The target is a ParE-like toxin of a type II toxin-antitoxin system from Caenispirillum bisanense: MTHLVALPRFQKAAKKMRPAEKAALHDAIRAVVADPAVGDMKVGDLAGTRVHKYRYQATQMLLAYSVSDDGGTITLQAIGTHENFYRDLKRD

The starting binder is a nanobody: QVQLQESGGGLVQAGGSLRLSCAASGQTFSLKSMGWFRQAPGKEREFVALINLGDGIAYYADSVQGRFTISRDNAETTVYLQMNSLKPEDTAVYYCAALDLDLLFGEDDVDYWGQGTQVTVSS

Structure prediction before any mutation:
């Protein structure tokens, strides 16, 4: 059974979302749980982080996460919409 | 209306275990998620764990990852929090939370609260 860890930055972003946005995020997380490799693996300073892209209405959303070595834990790191997302993620 | 009844709190030594239960009654068919928050003296109430009642996907705060497990019993609309490897910093009042939303991390989004159950972890 896969365990999801929600980091403080992820929690903060998710709690600002409206109900429909939260539903879309939950669907995106369901996709990540079903296939933890769905997100693009990042390199460099973000090595070990994957980013899954999903759409909410006209907006492309980015979900940053990592997967534990045994595949049993997925750590939800951040949600955002743009290049500043990657810059902010590095400040973890 | 939904009513939440918590049980299982108490005093335990560091390294020990406790199992919290929260039974929901009333118009429970409207609930999408249930979970736990906790509040230590002088601190804000913080997210601990959440389970989606529809698909069973569970979320945890990083501070409890690997030590706490949330589970559900669909037949009784009851959630459990198994707390293992308890530490003194886990000492808090634990509150059951329920809502008609798929995700819950902020206390402002909670529709229904339990009265809280004290967990005290001694060194």
């Amino acid at each position: 059974m896969t365990h999801l860890v929600a980091l403080p930055r992820f929690q903060k972003a998710a709690k600002k979302m409206r109900p429909a946005e939260k539903a879309a995020l939950h669907d995106a997380i369901r996709a990540v749980v079903a296939d933890p490799a769905v997100g693009d693996m990042k390199v460099g300073d973000l090595a070990g982080t994957r980013v899954h892209k999903y759409r909410y209405q006209a907006t492309q959303m980015l979900l940053a996460y990592s997967v534990s070595d045994d595949g049993g834990t997925i750590t939800l790191q951040a949600i955002g919409t743009h290049e500043n997302f990657y810059r902010d993620l590095k400040r973890d | 209306q939904v009513q939440l009844q918590e049980s299982g709190g108490g005093l335990v030594q560091a390294g020990g275990s406790l199992r919290l239960s929260c039974a929901a009654s009333g118009q429970t068919f409207s609930l999408k998620s249930m979970g736990w928050f906790r509040q230590a003296p002088g601190k804000e109430r913080e997210f601990v764990a959440l389970i989606n009642l529809g698909d069973g996907i569970a979320y945890y705060a990083d501070s409890v990852q690997g030590r706490f497990t949330i589970s559900r019993d669909n037949a009784e609309t009851t959630v459990y929090l198994q707390m293992n490897s308890l530490k003194p910093e886990d000492t808090a009042v634990y509150y059951c939370a329920a809502l008609d939303l798929d995700l819950l991390f902020g206390e402002d989004d909670v529709d229904y609260w339990g009265q809280g159950t004290q967990v005290t972890v001694s060194s």

The site combines a target strand, His3 to Ala6, with helices bearing Phe10, Lys22, His26, Ile29 and Arg30. The binder's CDR2 loop and adjoining framework pair with the strand through backbone hydrogen bonds, while CDR3 lies against the helices. Numbering is sequential along each chain and follows no antibody scheme.

Each step makes substitutions in the incumbent, the best binder so far. All structures and outcomes come from computation, with nothing measured by experiment.

What do Gly56Asp and Asp102Pro do to the starting design?

Prediction: The pair comes out ahead and is carried forward. Binder position 56 has no stable target contact before or after, and proline rests against target His26 as aspartate does. Proline may stiffen CDR3, but the contacts do not explain the gain.

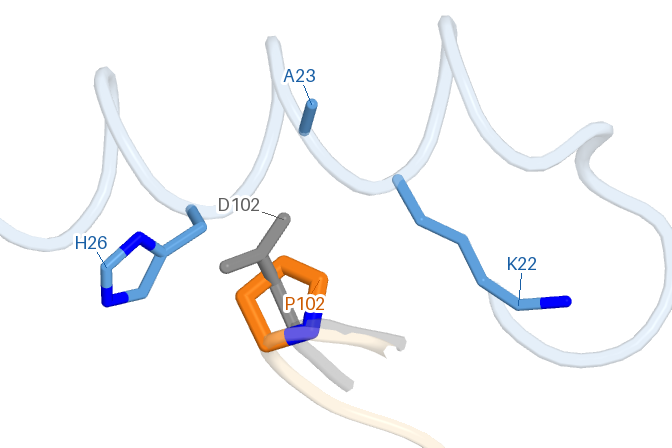
Asp102Pro, with the old side chain gray, the new one orange, and target Lys22, Ala23 and His26 blue. Each close-up shows one of several predicted models, with close polar atoms joined by dashes; the discussion ignores those that don't recur across predictions.

How does the new incumbent respond to Leu101Trp and Asp109His?

Prediction: The effect is negative. Tryptophan keeps leucine's contact with target Pro19, but histidine gives up the salt bridge to target Lys22 and only grazes that residue and Lys15. Losing the charge pair is a plausible cause.

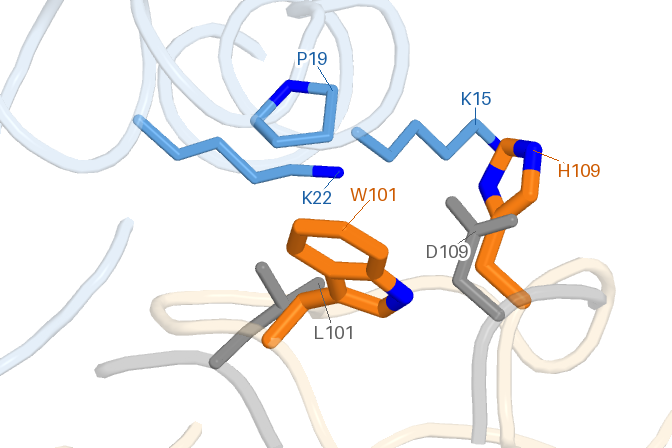
Asp109His and Leu101Trp beside target Lys15, Pro19 and Lys22.

What follows from Tyr59Asp with Asp109Leu?

Prediction: The variant is far less likely to bind, by the model, which cannot place it reliably. In the incumbent, Tyr59 sits against the target's hydrophobic Leu4, Ile29 and Leu76. This step offers that patch a charge and removes target Lys22's acidic partner, and either could hurt.

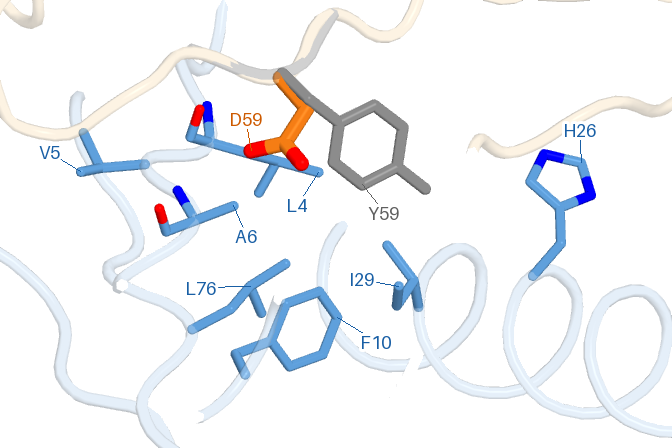
Tyr59Asp laid onto the incumbent's pose, near target Leu4, Ile29 and Leu76.

How do Asp55Ser and Tyr59Met fare?

Prediction: They come out behind. Serine loses aspartate's hydrogen bond to target His26. Methionine touches target Leu4 and Ala6 but leaves Ile29 and Leu76, suggesting that a flexible chain covers this patch less well than a ring. Binder Asn52 also loses its hydrogen bond to target His26.

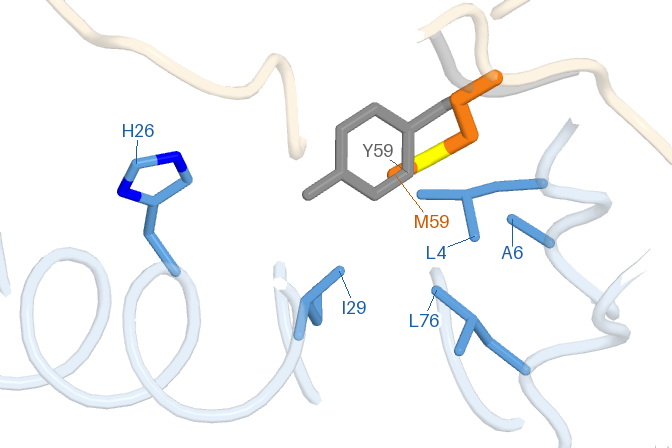
Tyr59Met among target Leu4, Ala6, Ile29 and Leu76.

What happens with Leu101Ile and Leu103Asn?

Prediction: Binding becomes less likely, by the model. Isoleucine loses hold of target Pro19. Binder Leu103 spans target Lys22, Leu25 and His26, whereas asparagine keeps only His26. Its new hydrogen bond there may not repay the lost nonpolar contact.

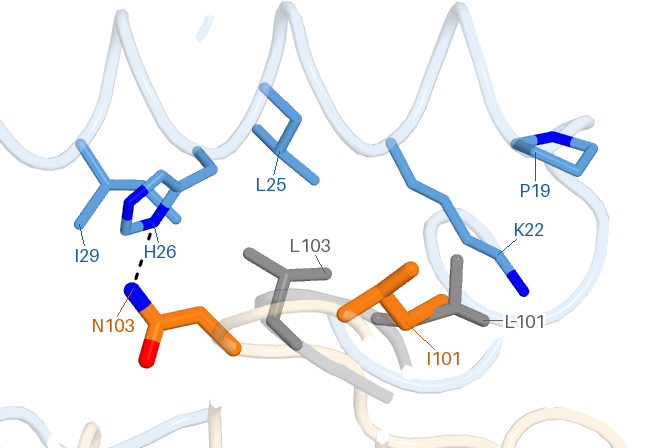
Leu103Asn and Leu101Ile with target Pro19, Lys22, Leu25 and His26.

Where do Asp55Ile and Pro102Asn leave the design?

Prediction: It comes out about level, so the incumbent stays. Isoleucine trades a hydrogen bond to target His26 for contact with Arg30, while asparagine retains proline's contact with His26. Gains at target Met1 and Thr2 may offset losses elsewhere.

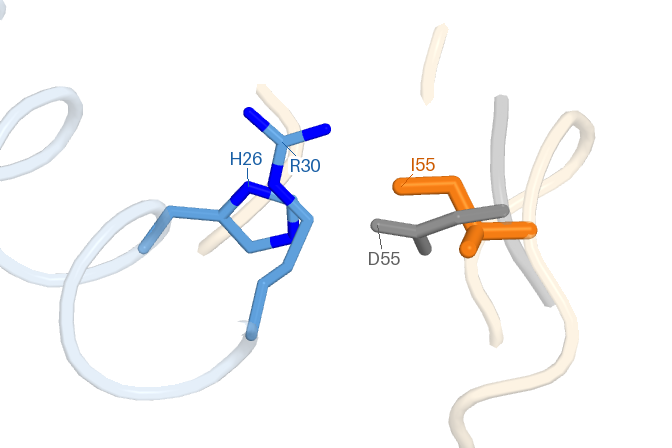
Asp55Ile beside target His26 and Arg30.

What is the effect of Leu104Tyr with Asp109Tyr?

Prediction: It is strongly negative, and no dependable bound arrangement emerges. The incumbent's Leu104 only brushes target Lys22, while its Asp109 forms the salt bridge. Added bulk, lost charge or both could be responsible.

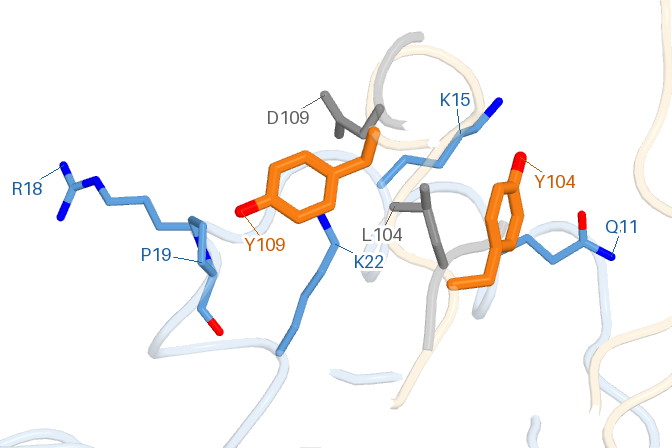
Asp109Tyr and Leu104Tyr laid onto the incumbent's pose, near target Lys15, Arg18 and Lys22.

How does a step combining Ser33Ala, Gly54Arg and Asp56Gly turn out?

Prediction: It falls far behind, with no trustworthy placement on the target. None of these positions holds a steady contact in the incumbent, so contacts offer no explanation. Replacing the flexible Gly54 might distort the binder's CDR2.

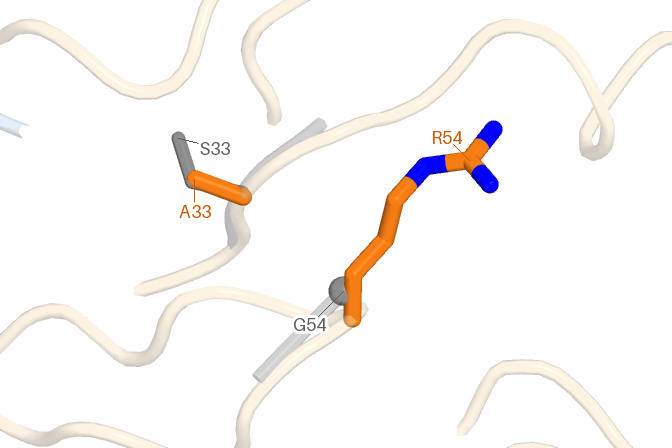
Gly54Arg and Ser33Ala laid onto the incumbent's pose, with no target residue close enough to draw.

What comes of Ala58Ile, Asp100Glu and Leu101Gln?

Prediction: The effect is positive, and all three join the incumbent. Isoleucine keeps the backbone hydrogen bond to target Leu4 and adds contact with His3. Glutamate, like aspartate, has no lasting contact, and glutamine only skims target Pro19. Branched isoleucine suits a strand, but its contribution is not isolated.

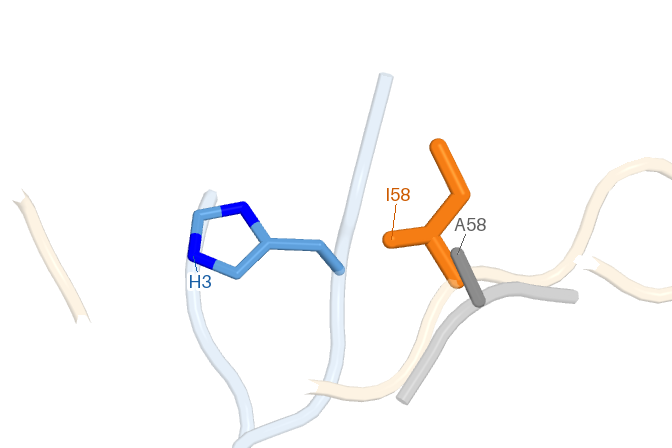
Ala58Ile next to target His3.

What do Ser33Ala and Ile57Met bring?

Prediction: The effect is roughly neutral, and the pair is not kept. Binder position 33 still makes no steady contact. Methionine adds target Ile29 to isoleucine's contacts with Leu4 and Arg30, without evident benefit.

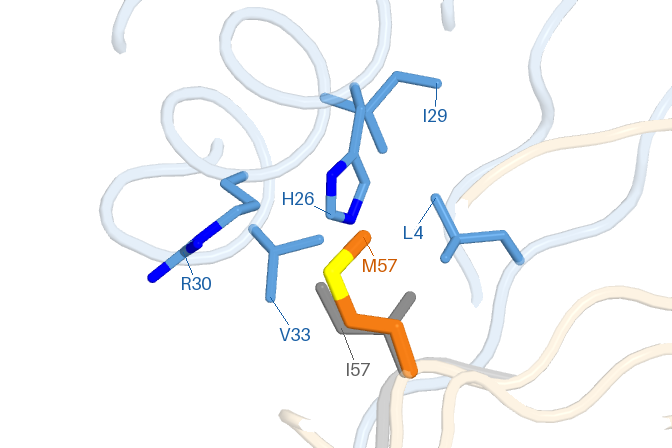
Ile57Met near target Leu4, Ile29 and Arg30.

And if Ile57Met comes with Leu99Gly?

Prediction: This design is more likely to bind, by the model, and becomes the incumbent. Methionine keeps target Arg30 and exchanges Leu4 for Ile29, while binder Phe105 leaves target Gln11. The previous step hints that Leu99Gly matters, perhaps through loop shape, since neither residue at that position steadily touches the target.

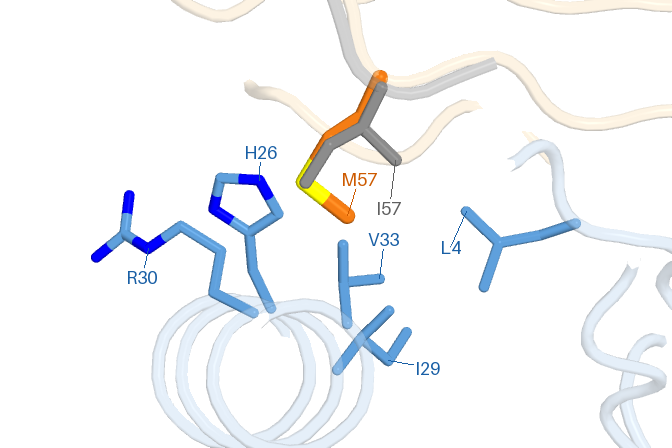
Ile57Met with target Leu4, His26, Ile29, Arg30 and Val33.

How do Pro102Asn and Phe105Leu compare with this incumbent?

Prediction: They finish about even and are not adopted. Asparagine stays against target His26. Leucine retains target Phe10 but drops Ala6 and Ala14, so a smaller hydrophobic side chain may suffice here.

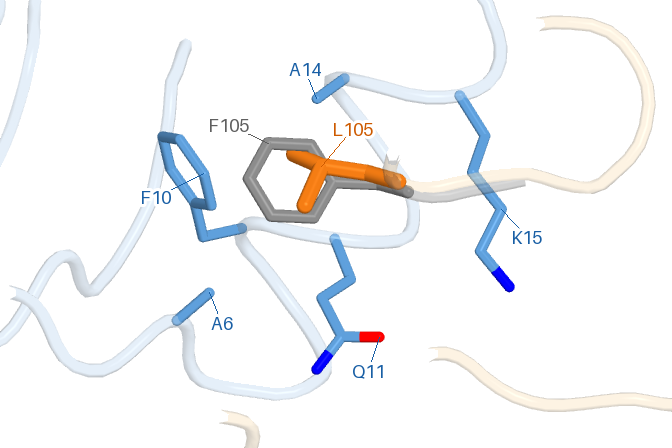
Phe105Leu facing target Ala6, Phe10 and Ala14.

What about the reversions Ile58Ala and Pro102Asp?

Prediction: Binding is about as likely as before, and the incumbent stands. Alanine loses target His3 and the backbone bond to Leu4. Aspartate touches target Ala23 as well as His26, and binder Asp55 regains a hydrogen bond to that histidine, possibly compensating.

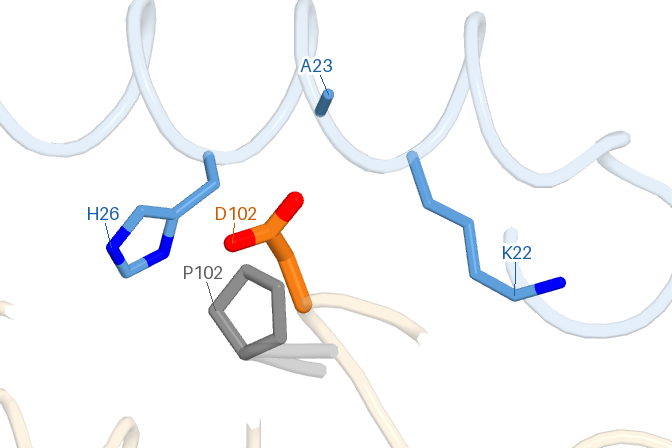
Pro102Asp beside target Lys22, Ala23 and His26.

What results from Leu103Phe and Gly106Val?

Prediction: The pair comes out behind. Phenylalanine adds target Ile29 to leucine's contacts, and valine settles against target Lys15, which glycine scarcely reaches. Binder Asp109, however, loses its close packing with target Lys22, so the extra bulk may shift CDR3 unfavorably.

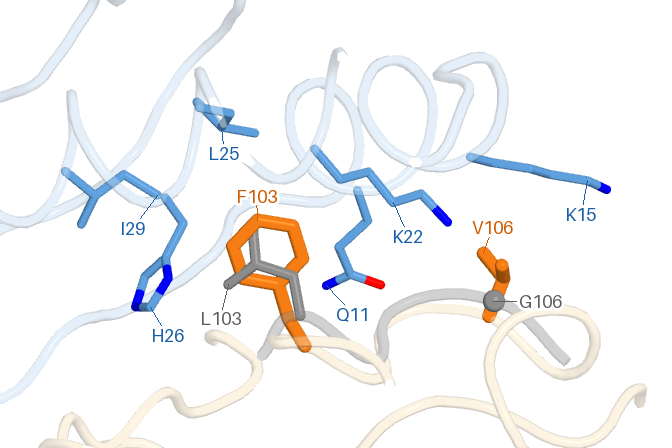
Leu103Phe and Gly106Val with target Lys15, Lys22, Leu25 and Ile29.

How does the binder take Ile58Glu, Tyr59Trp and Asp109Thr?

Prediction: The effect is large and negative. Tryptophan keeps tyrosine's contacts and also reaches target Ala6 and Phe10. Glutamate preserves the backbone bond but loses target His3, and threonine cannot form the salt bridge to target Lys22. Broader aromatic contact apparently does not rescue the combination.

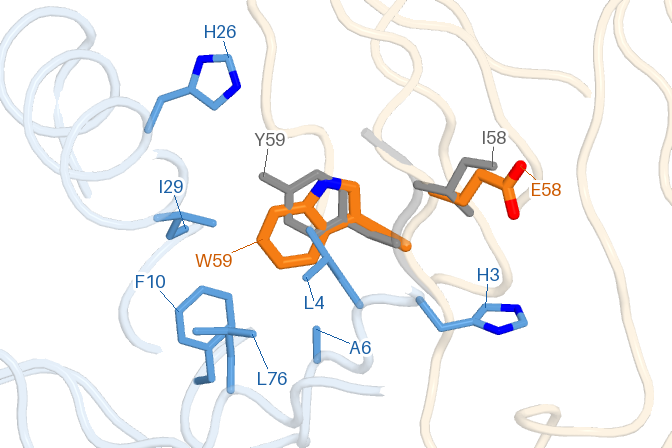
Tyr59Trp and Ile58Glu near target His3, Leu4, Ala6 and Phe10.

What happens when Pro102Leu accompanies Asp109Tyr?

Prediction: The model makes binding far less likely. Leucine maintains the contact with target His26, but tyrosine lies against target Arg18 and Pro19 instead of Lys22. The missing salt bridge is again a suspect, although binder Ile58 and Gln65 also let go of target His3.

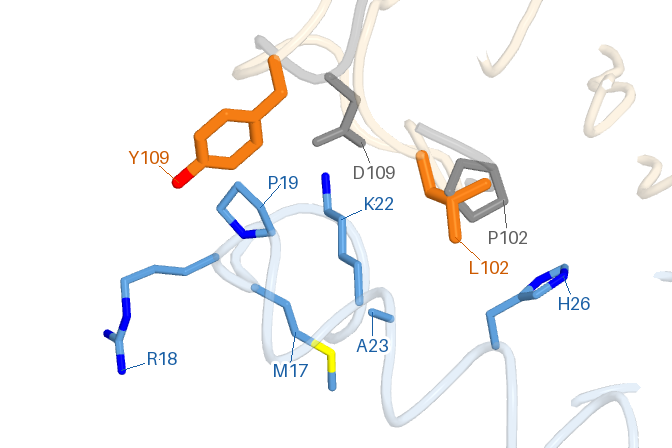
Asp109Tyr and Pro102Leu beside target Arg18, Pro19, Lys22 and His26.

Where do Asn52Arg and Ile58Ala land?

Prediction: They land behind the incumbent. Arginine preserves the hydrogen bond to target His26 and leans against it, while alanine loses target His3 and the backbone bond to Leu4. Since Ile58Ala is tolerated alongside Pro102Asp, the cost may lie with arginine or the combination.

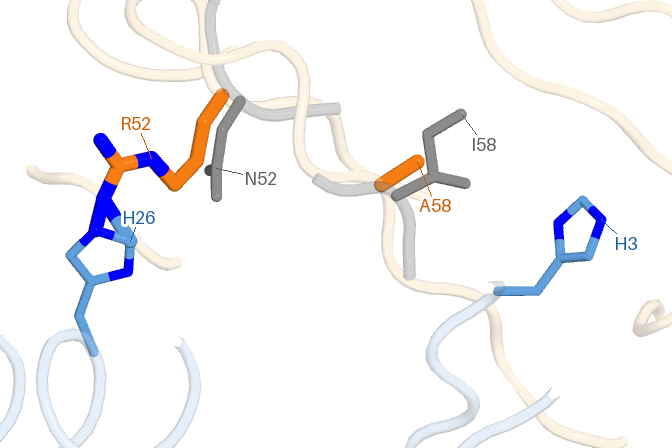
Ile58Ala and Asn52Arg with target His3 and His26.

What do Met57Gln, Ile58Tyr and Pro102Ser do together?

Prediction: Their effect is negative. Glutamine touches target Leu4 in place of Ile29 and Arg30, and tyrosine keeps the backbone bond but swaps target His3 for Met1. Serine adds a hydrogen bond to target His26, which seemingly cannot make up for the lost packing.

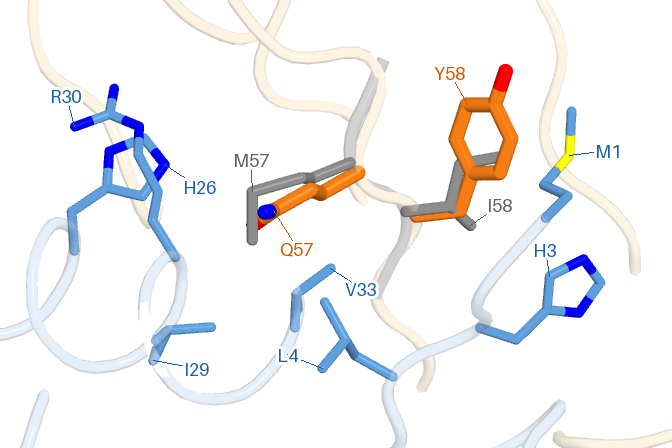
Met57Gln and Ile58Tyr near target Met1, His3, Leu4, Ile29 and Arg30.

The best design overall carries Gly56Asp, Ile57Met, Ala58Ile, Leu99Gly, Asp100Glu, Leu101Gln and Asp102Pro. It comes out far ahead of the start in the prediction, with a confidently modelled interface.

Its sequence is: QVQLQESGGGLVQAGGSLRLSCAASGQTFSLKSMGWFRQAPGKEREFVALINLGDDMIYYADSVQGRFTISRDNAETTVYLQMNSLKPEDTAVYYCAAGEQPLLFGEDDVDYWGQGTQVTVSS

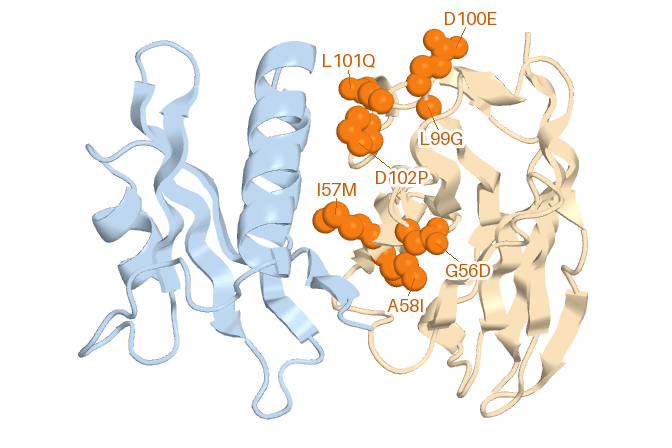
The final complex, target pale blue and binder pale orange, with side chains that differ from the start as orange spheres.

What does this target want from a binder?

The predictions favor backbone pairing of binder positions 58 and 60 with target Leu4 and Ala6, flanked by well-fitted hydrophobic side chains. They favor binder Tyr59 on the target's Leu4, Ile29 and Leu76 patch, and a medium-sized Leu103 against target Lys22, Leu25 and His26. Most consistently, they favor an acidic Asp109 opposite target Lys22. Every step replacing it falls behind, though always in company with other substitutions.

Around that core, the preferred binder sets Met57 against target Ile29 and Arg30, Ile58 against target His3, and Asn52 in a hydrogen bond with target His26. Binder position 102 appears to accept proline, asparagine or aspartate, and position 105 either phenylalanine or leucine.

The combinations to avoid, by the model, remove the binder's charge at 109, replace Tyr59, make 103 polar or bulkier, or put arginine at 52 or 54. Extra contacts alone do not make a better predicted binder.